# Nanobody substitutions against phosphoglycerate mutase

The target is a 2,3-diphosphoglycerate-dependent phosphoglycerate mutase from Planctomycetota.

Target sequence: MAKLILVASGETDWRAQERFAGDVDLALNETGRRQALTAAQAIAPLMPQVIRCGPEQATHQSAALIAHELALKFRAAPELREVDLGVWEGLTLDEFNKRFNRVAKQWRQDASSVEPPDGESIPAAEARLLAGLRKVLKRHKSETITLVLGPMALSILRCRLVEGNYDNFWEHFEAAPSHYVMDPAPAL

Starting nanobody, numbered sequentially along the chain: QVQLVESGGGLVRPGGSLRLSCAASGSSISAYRMGWYRQAPGKQRELVARITRGGYPKYADSVKGRFTISRDNAKNAVYLQMNSLKPEDTAVYYCNANRVWTSGAEYWGQGTQVTVSS

A model of the two together, with the target as the first chain:
């Protein structure tokens, strides 16, 4: 049976500023690079064999650092990209709460209830992420697989694969561990 | 669950300085927005300063240029350097840890008294 390791992408300056990034291409900051190397060290004893990642810059850079540390190759998959936050990309949480008070309250209460203009809803992103994960699991049926994901994508998969609901989406988004292990990998 | 304990308050003359410390225990503050609030007698609690998990501060207009918030995640602590203190800064100062989106993830200390008087 395959094993699945979910790894959070490293910090960017926008993440440090509490600014919505979505799938915008942003480089890792110095803290983000250290986070990626620490994650590689933490998962090395699990002997991962495959690394796949979202294509956006911070996530791709995180996967590259992890792959280099573990002497593995990695490959991006378009389906694994971060949630597209559309016109809200670049806003700080404070600016968002101030300018979009009712929407922010609604989204906090139910992560699945809001679609960013020109972006994707959490359920739409979930469907895309699951399609990508199914392809990876079909190709790697008995290997230890690492997925490197942006913070919202990671929260979606934890909510979907472990809990079956979005009640903890924001907690998983705000307080993600360096990695999360599923052994065996989920049946999809 | 985070427990917060403030220290460093006291009595100081106008123009003086104090440094408040907030020691956190129970969990790492690394995933939290941290802040200092104050409450004077008969007044509502007000934001003094807050700092994002990545170290980006924001200040109330009344303290800009005089107060500096900082955090040290390795020591699990937050600080407020207060310079050029005025009588209107007299209040109980509270440390706050908050995750903006996660329900029920807000914690407060018991407070430390700062008194600025001749």
């Amino acid at each position: 049976m395959a094993k699945l390791i979910l790894v959070a992408s490293g910090e960017t300056d926008w993440r440090a500023q509490e600014r919505f990034a979505g799938d915008v291409d942003l480089a890792l900051n110095e803290t983000g690079r250290r986070q990626a190397l620490t994650a590689a060290q933490a998962i090395a004893p699990l002997m991962p064999q495959v690394i796949r990642c979202g294509p956006e810059q911070a996530t791709h850079q995180s996967a590259a650092l992890i792959a280099h540390e573990l002497a593995l190759k990695f490959r991006a998959a378009p389906e694994l990209r971060e949630v597209d936050l559309g016109v809200w990309e670049g806003l700080t949480l404070d600016e968002f709460n101030k300018r979009f008070n009712r929407v922010a309250k609604q989204w906090r209460q139910d992560a699945s209830s809001v679609e960013p203009p020109d972006g994707e809803s959490i359920p739409a992103a979930e469907a895309r992420l699951l399609a990508g994960l199914r392809k990876v699991l079909k190709r790697h049926k008995s290997e230890t697989i690492t997925l490197v994901l942006g913070p919202m994508a990671l929260s979606i998969l934890r909510c979907r694969l472990v809990e079956g609901n979005y009640d903890n989406f924001w907690e998983h988004f705000e307080a993600a561990p360096s990695h999360y292990v599923m052994d065996p990998a989920p049946a999809l | 669950q985070v427990q917060l304990v403030e220290s460093g308050g006291g009595l100081v003359r106008p123009g003086g300085s104090l440094r408040l410390s907030c020691a956190a225990s129970g969990s790492s503050i690394s995933a939290y927005r941290m802040g200092w609030y104050r409450q004077a007698p008969g007044k509502q609690r007000e934001l003094v300063a807050r700092i994002t998990r990545g170290g980006y501060p924001k200040y109330a207009d009344s303290v800009k240029g005089r107060f500096t918030i900082s955090r040290d995640n390795a020591k699990n602590a937050v600080y407020l350097q207060m310079n050029s203190l005025k009588p209107e800064d007299t209040a109980v100062y509270y440390c706050n840890a908050n995750r903006v989106w996660t329900s029920g993830a807000e914690y407060w200390g018991q407070g430390t008294q700062v008194t600025v008087s001749s």

All structures and binding changes described here are computed predictions, not measurements.

1. The first round makes V100T in the binder's CDR3, and predicted binding is much weaker. V100 rests against target L93, and its backbone hydrogen-bonds to target R108 and E174. With threonine, the model cannot place the nanobody reliably. The two side chains are similar in shape, so the likely cost is a hydroxyl replacing a methyl beside the nonpolar leucine.

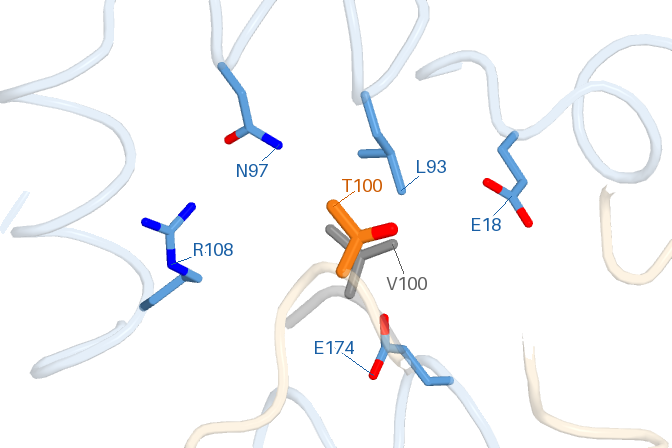
V100T is shown with the old side chain in gray, the new one in orange, and target residues including L93, R108 and E174 in blue. The close-ups each come from a single predicted structure, whose polar contacts are dashed; only those that persist from model to model count as bonds in the text.

2. T52I, in CDR2, comes out far behind the starting design in the prediction. Binder T52 hydrogen-bonds to the backbone of target A16 and lies against Q17 and E18, whereas the variant has no dependable binding arrangement. Isoleucine lacks the hydroxyl for that bond and may also be too bulky for this polar spot.

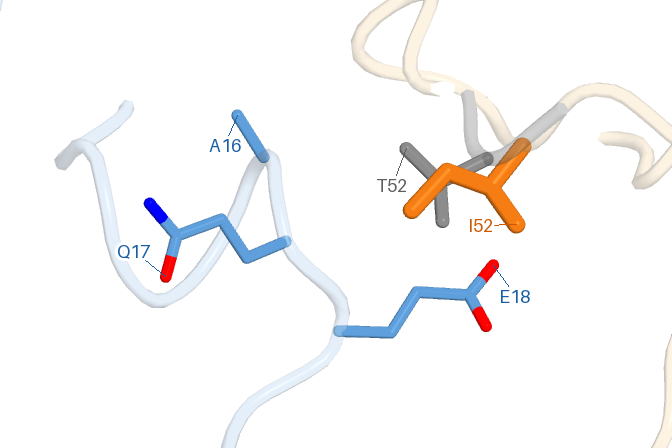
T52I is shown beside target A16, Q17 and E18.

3. With V100P in CDR3, the modelled interface improves, making this the best design so far. Proline keeps the contact with target L93 and the backbone hydrogen bond to R108, but gives up the one to E174. Binder W101 gains contacts with target E18 and F173 and loses F96, while binder A31 and R99 lose touch with target A175. The nonpolar ring may preserve valine's packing while holding the loop in a favorable shape.

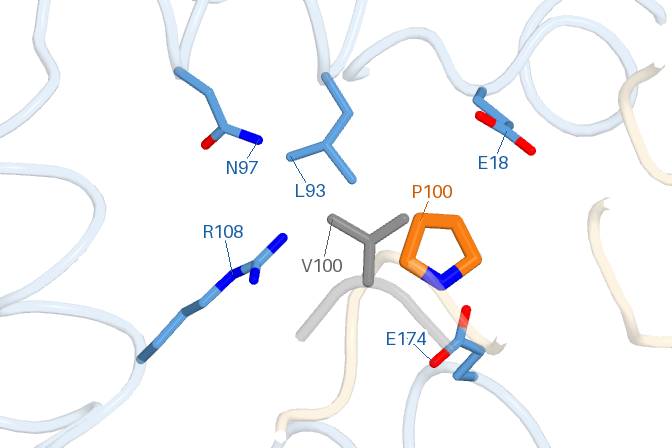
V100P appears among target E18, L93, R108 and E174.

4. Adding G54L in CDR2 to the P100 design sharply reduces predicted binding. Glycine only grazes target A16, while leucine reaches E11, R15 and A16. In CDR3, binder R99 gains a salt bridge to target E174, and binder T102 gains contact with target W170 but loses its hydrogen bond to E174. The added contacts do not explain the decline; perhaps the CDR2 turn needs glycine's small size or backbone freedom.

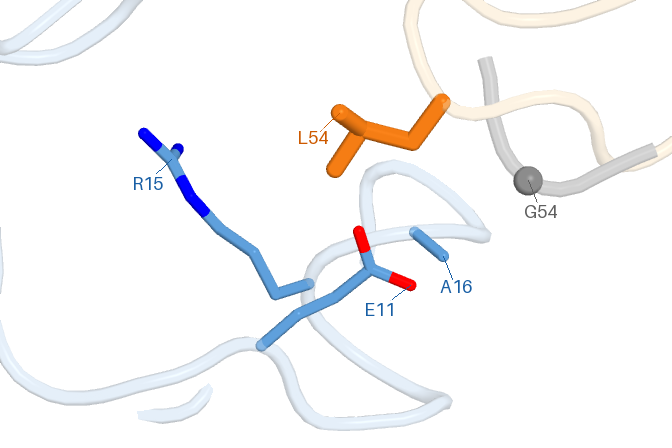
G54L is drawn with target E11, R15 and A16.

5. P100G in CDR3 makes the nanobody far less likely to bind, by the model. Proline's contacts with target L93 and R108 give way to an uncertain placement of the whole binder. Glycine offers the leucine no side chain and loosens the backbone, and either effect could be responsible.

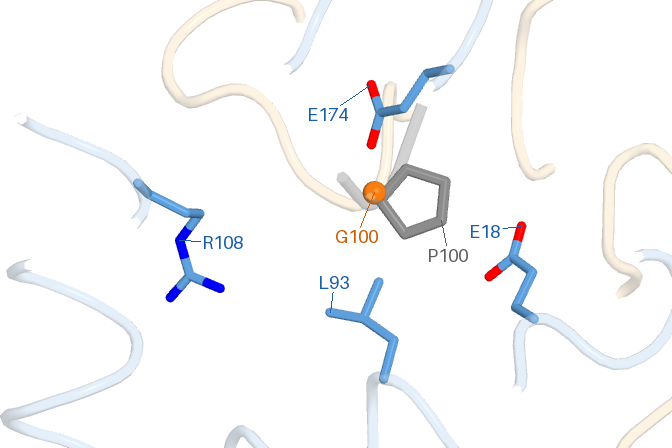
Target E18, L93, R108 and E174 surround P100G.

6. Predicted binding is stronger with R53S in CDR2, which joins P100 in the best design so far. Binder R53 hydrogen-bonds to the backbone of target E174, but also sits close to the positive charge of target R15. Serine merely brushes target E18, and binder A31 regains its contact with target A175. Relief of charge repulsion plausibly outweighs the lost hydrogen bond.

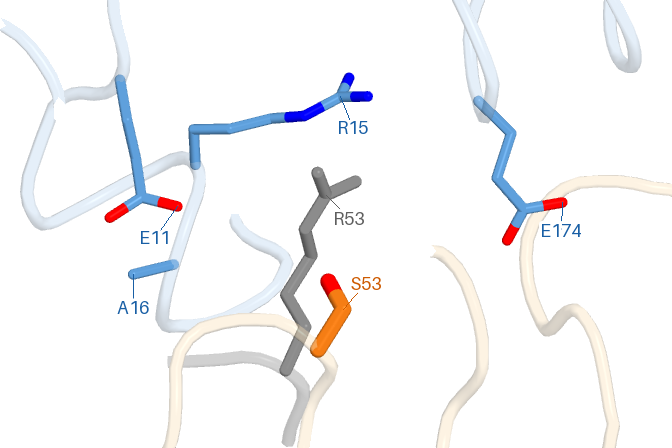
R53S is shown with target E11, R15, A16 and E174.

7. P100T, in CDR3 of the design now carrying S53, falls far behind in the prediction. The threonine backbone hydrogen-bonds to both R108 and E174 of the target, but the packing against L93 is gone. Together with round 1, this suggests that backbone bonds cannot make up for a polar side chain at this position.

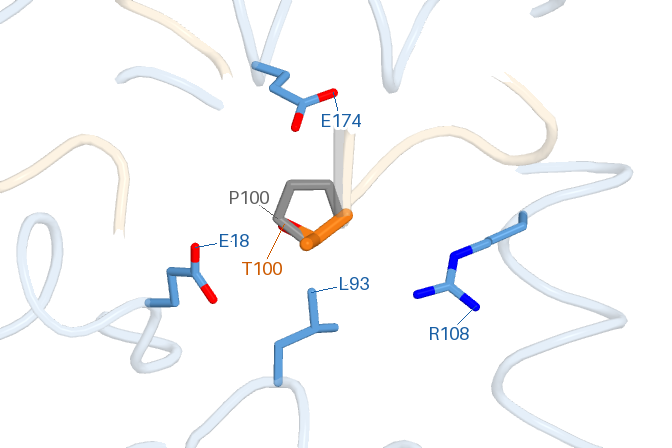
P100T is drawn near target E18, L93, R108 and E174.

8. The modelled interface deteriorates with R99H in CDR3. In the best design so far, binder R99 forms a salt bridge with target E171 and leans on E174. Histidine stays against E174 and adds a hydrogen bond to it, but the salt bridge disappears, as does the contact of binder A31 with target A175. A shorter, mostly neutral side chain probably suits these glutamates less well.

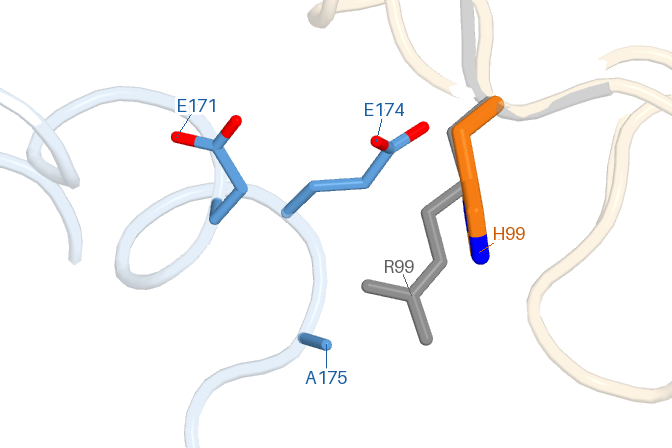
R99H appears beside target E171, E174 and A175.

9. P100L in CDR3 weakens predicted binding. Leucine still meets target L93, but its backbone bonds to E174 instead of R108. Binder W101 trades target E18 and F173 for F96 and A104, and binder R99 touches target A175 while losing its salt bridge to E171. Nonpolar bulk seems to preserve the local packing without holding the neighbors as proline does.

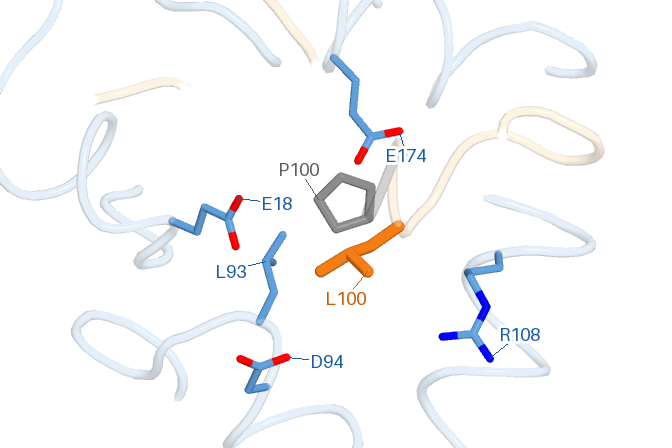
P100L is shown among target E18, L93, D94, R108 and E174.

10. With R33Y in CDR1, predicted binding is greatly reduced. Binder R33 forms salt bridges with target E18 and D94, and the model finds no convincing placement for the tyrosine variant. A neutral aromatic ring cannot pair with those carboxylates as arginine does, which likely accounts for the loss.

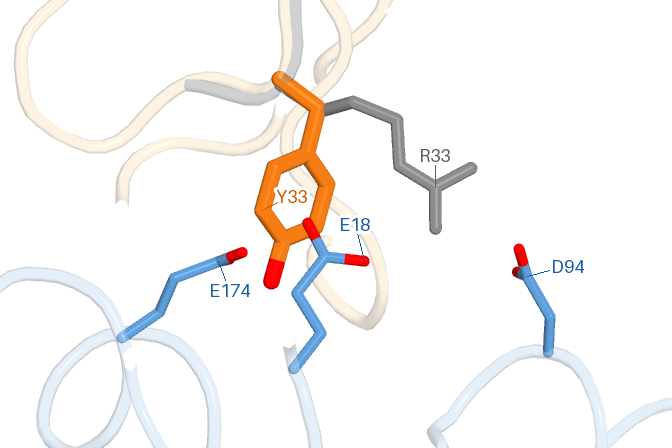
R33Y is laid onto the earlier design's pose, with target E18, D94 and E174.

11. P100I in CDR3 comes out behind the best design so far in the prediction. Like leucine, isoleucine keeps target L93 and moves its backbone hydrogen bond from R108 to E174. Binder W101 picks up target F96, W107 and R108 but loses E18, and the salt bridge from binder R99 to target E171 again breaks. The resemblance to round 9 supports a role for proline in shaping the loop.

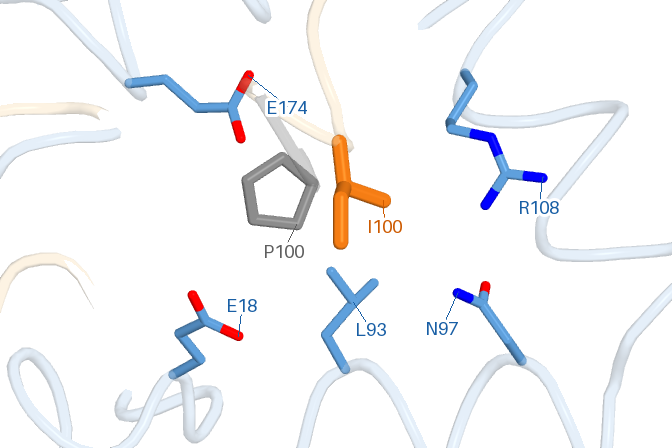
P100I is pictured with target E18, L93, R108 and E174.

12. By the model, R33H in CDR1 is much less likely to bind. The arginine that bridges target E18 and D94 is gone, and no trustworthy complex emerges. Histidine is probably too short and too seldom charged to serve both acids.

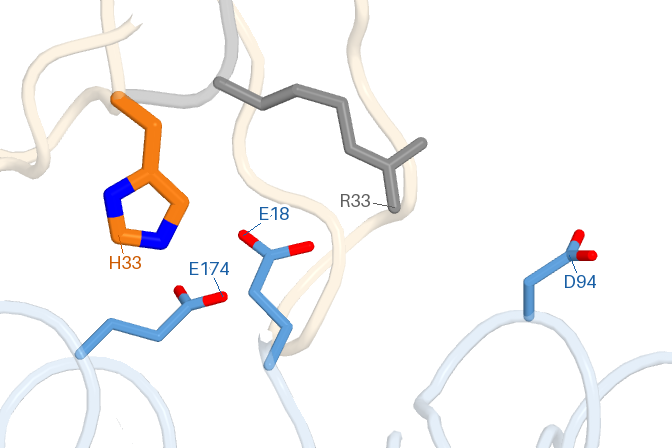
R33H is drawn beside target E18, D94 and E174.

13. Y56M in CDR2 reduces predicted binding. Both side chains lie against target A16 and Q17, so the contacts do not explain the difference. A flat, rigid ring may cover this surface better than a flexible chain.

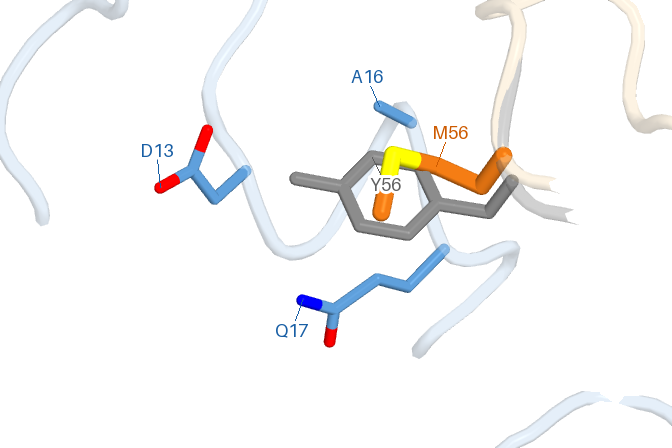
Y56M appears with target D13, A16 and Q17.

14. Predicted binding is far weaker with R33K in CDR1. Lysine keeps the positive charge that faces target E18 and D94, yet the model cannot settle on how the variant sits. Charge alone therefore seems insufficient. Arginine's broad guanidinium group, able to donate hydrogen bonds in several directions, may be what tyrosine, histidine and lysine all lack.

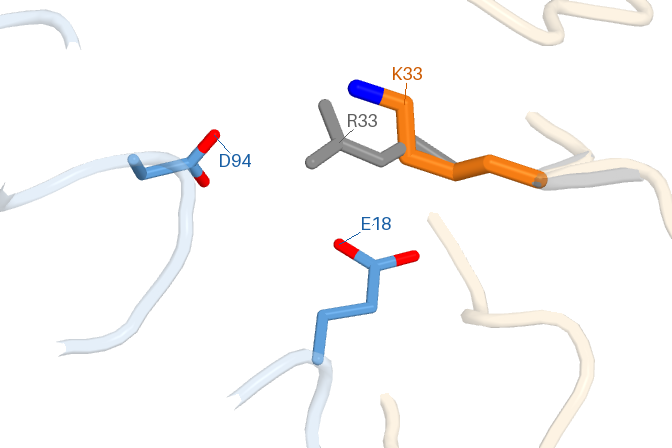
R33K is superimposed on the earlier design's pose, next to target E18 and D94.

15. With G54D in CDR2, the modelled interface deteriorates severely. Glycine lightly touches target E11 and A16, while the aspartate variant has no reliable placement. Repulsion from E11 could contribute, but neutral leucine also fares badly here, so a need for glycine's size or backbone geometry better fits both results.

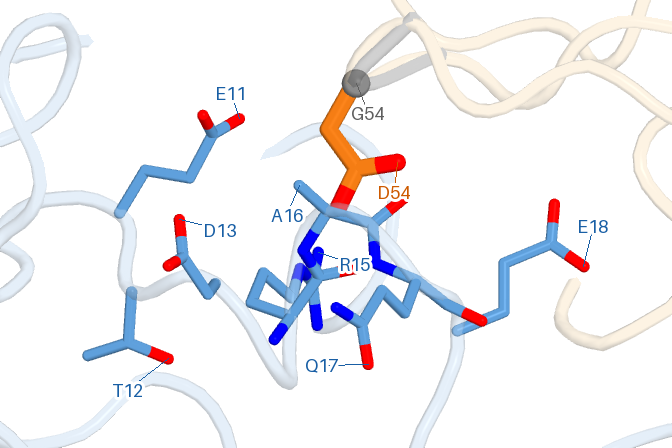
G54D is overlaid on the earlier design's pose, among target residues including E11, D13, R15 and A16.

16. K58D in CDR2 comes out ahead in the prediction and is kept. Neither lysine nor aspartate makes a lasting contact with the target, so the contacts leave this gain unexplained. An indirect effect on the binder's own loop or charge distribution is possible.

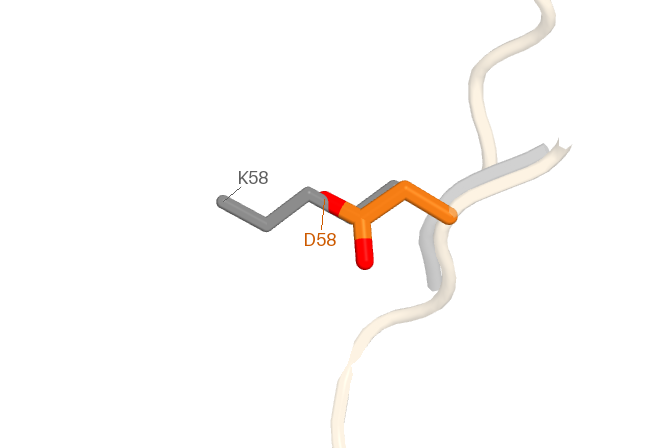
K58D is shown with no target residue near enough to be drawn.

The best design overall combines R53S, K58D and V100P. Its predicted binding is much stronger than the starting nanobody's, though the model has only moderate confidence in the interface.

Final sequence: QVQLVESGGGLVRPGGSLRLSCAASGSSISAYRMGWYRQAPGKQRELVARITSGGYPDYADSVKGRFTISRDNAKNAVYLQMNSLKPEDTAVYYCNANRPWTSGAEYWGQGTQVTVSS

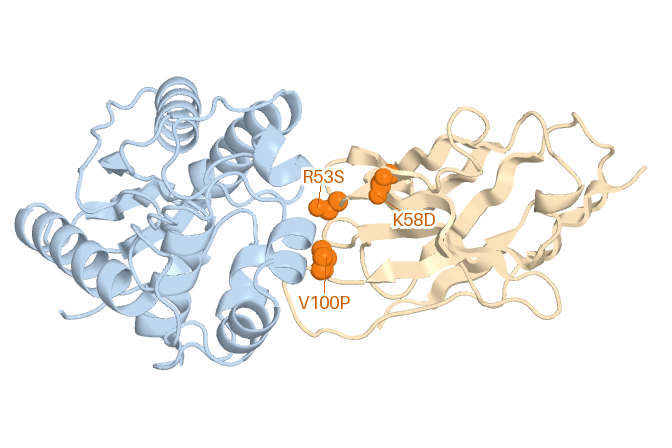
The whole final complex shows the target in pale blue and the binder in pale orange, with the side chains from R53S, K58D and V100P as orange spheres.

On this target, the predictions favor a binder that pairs arginines with the acidic residues and brings nonpolar CDR3 side chains to the hydrophobic ones. Binder R33 bridges target E18 and D94, and even lysine is a poor replacement. Binder R50 also pairs with D94, while binder W101 lies against target F20, L93, W170 and F173, and binder T102 hydrogen-bonds to target E174. The case for R50, W101 and T102 rests on modelled contacts alone, since none is varied.

At binder position 100, beside target L93, the predictions favor proline over valine, leucine and isoleucine, and strongly disfavor threonine and glycine. They prefer arginine to histidine at 99. In CDR2, they favor hydrogen-bonding threonine at 52, small neutral serine at 53, glycine at 54, aromatic tyrosine at 56 and, for unclear reasons, aspartate at 58. They argue against bulkier side chains at 52 or 54, and against placing a positive charge next to target R15.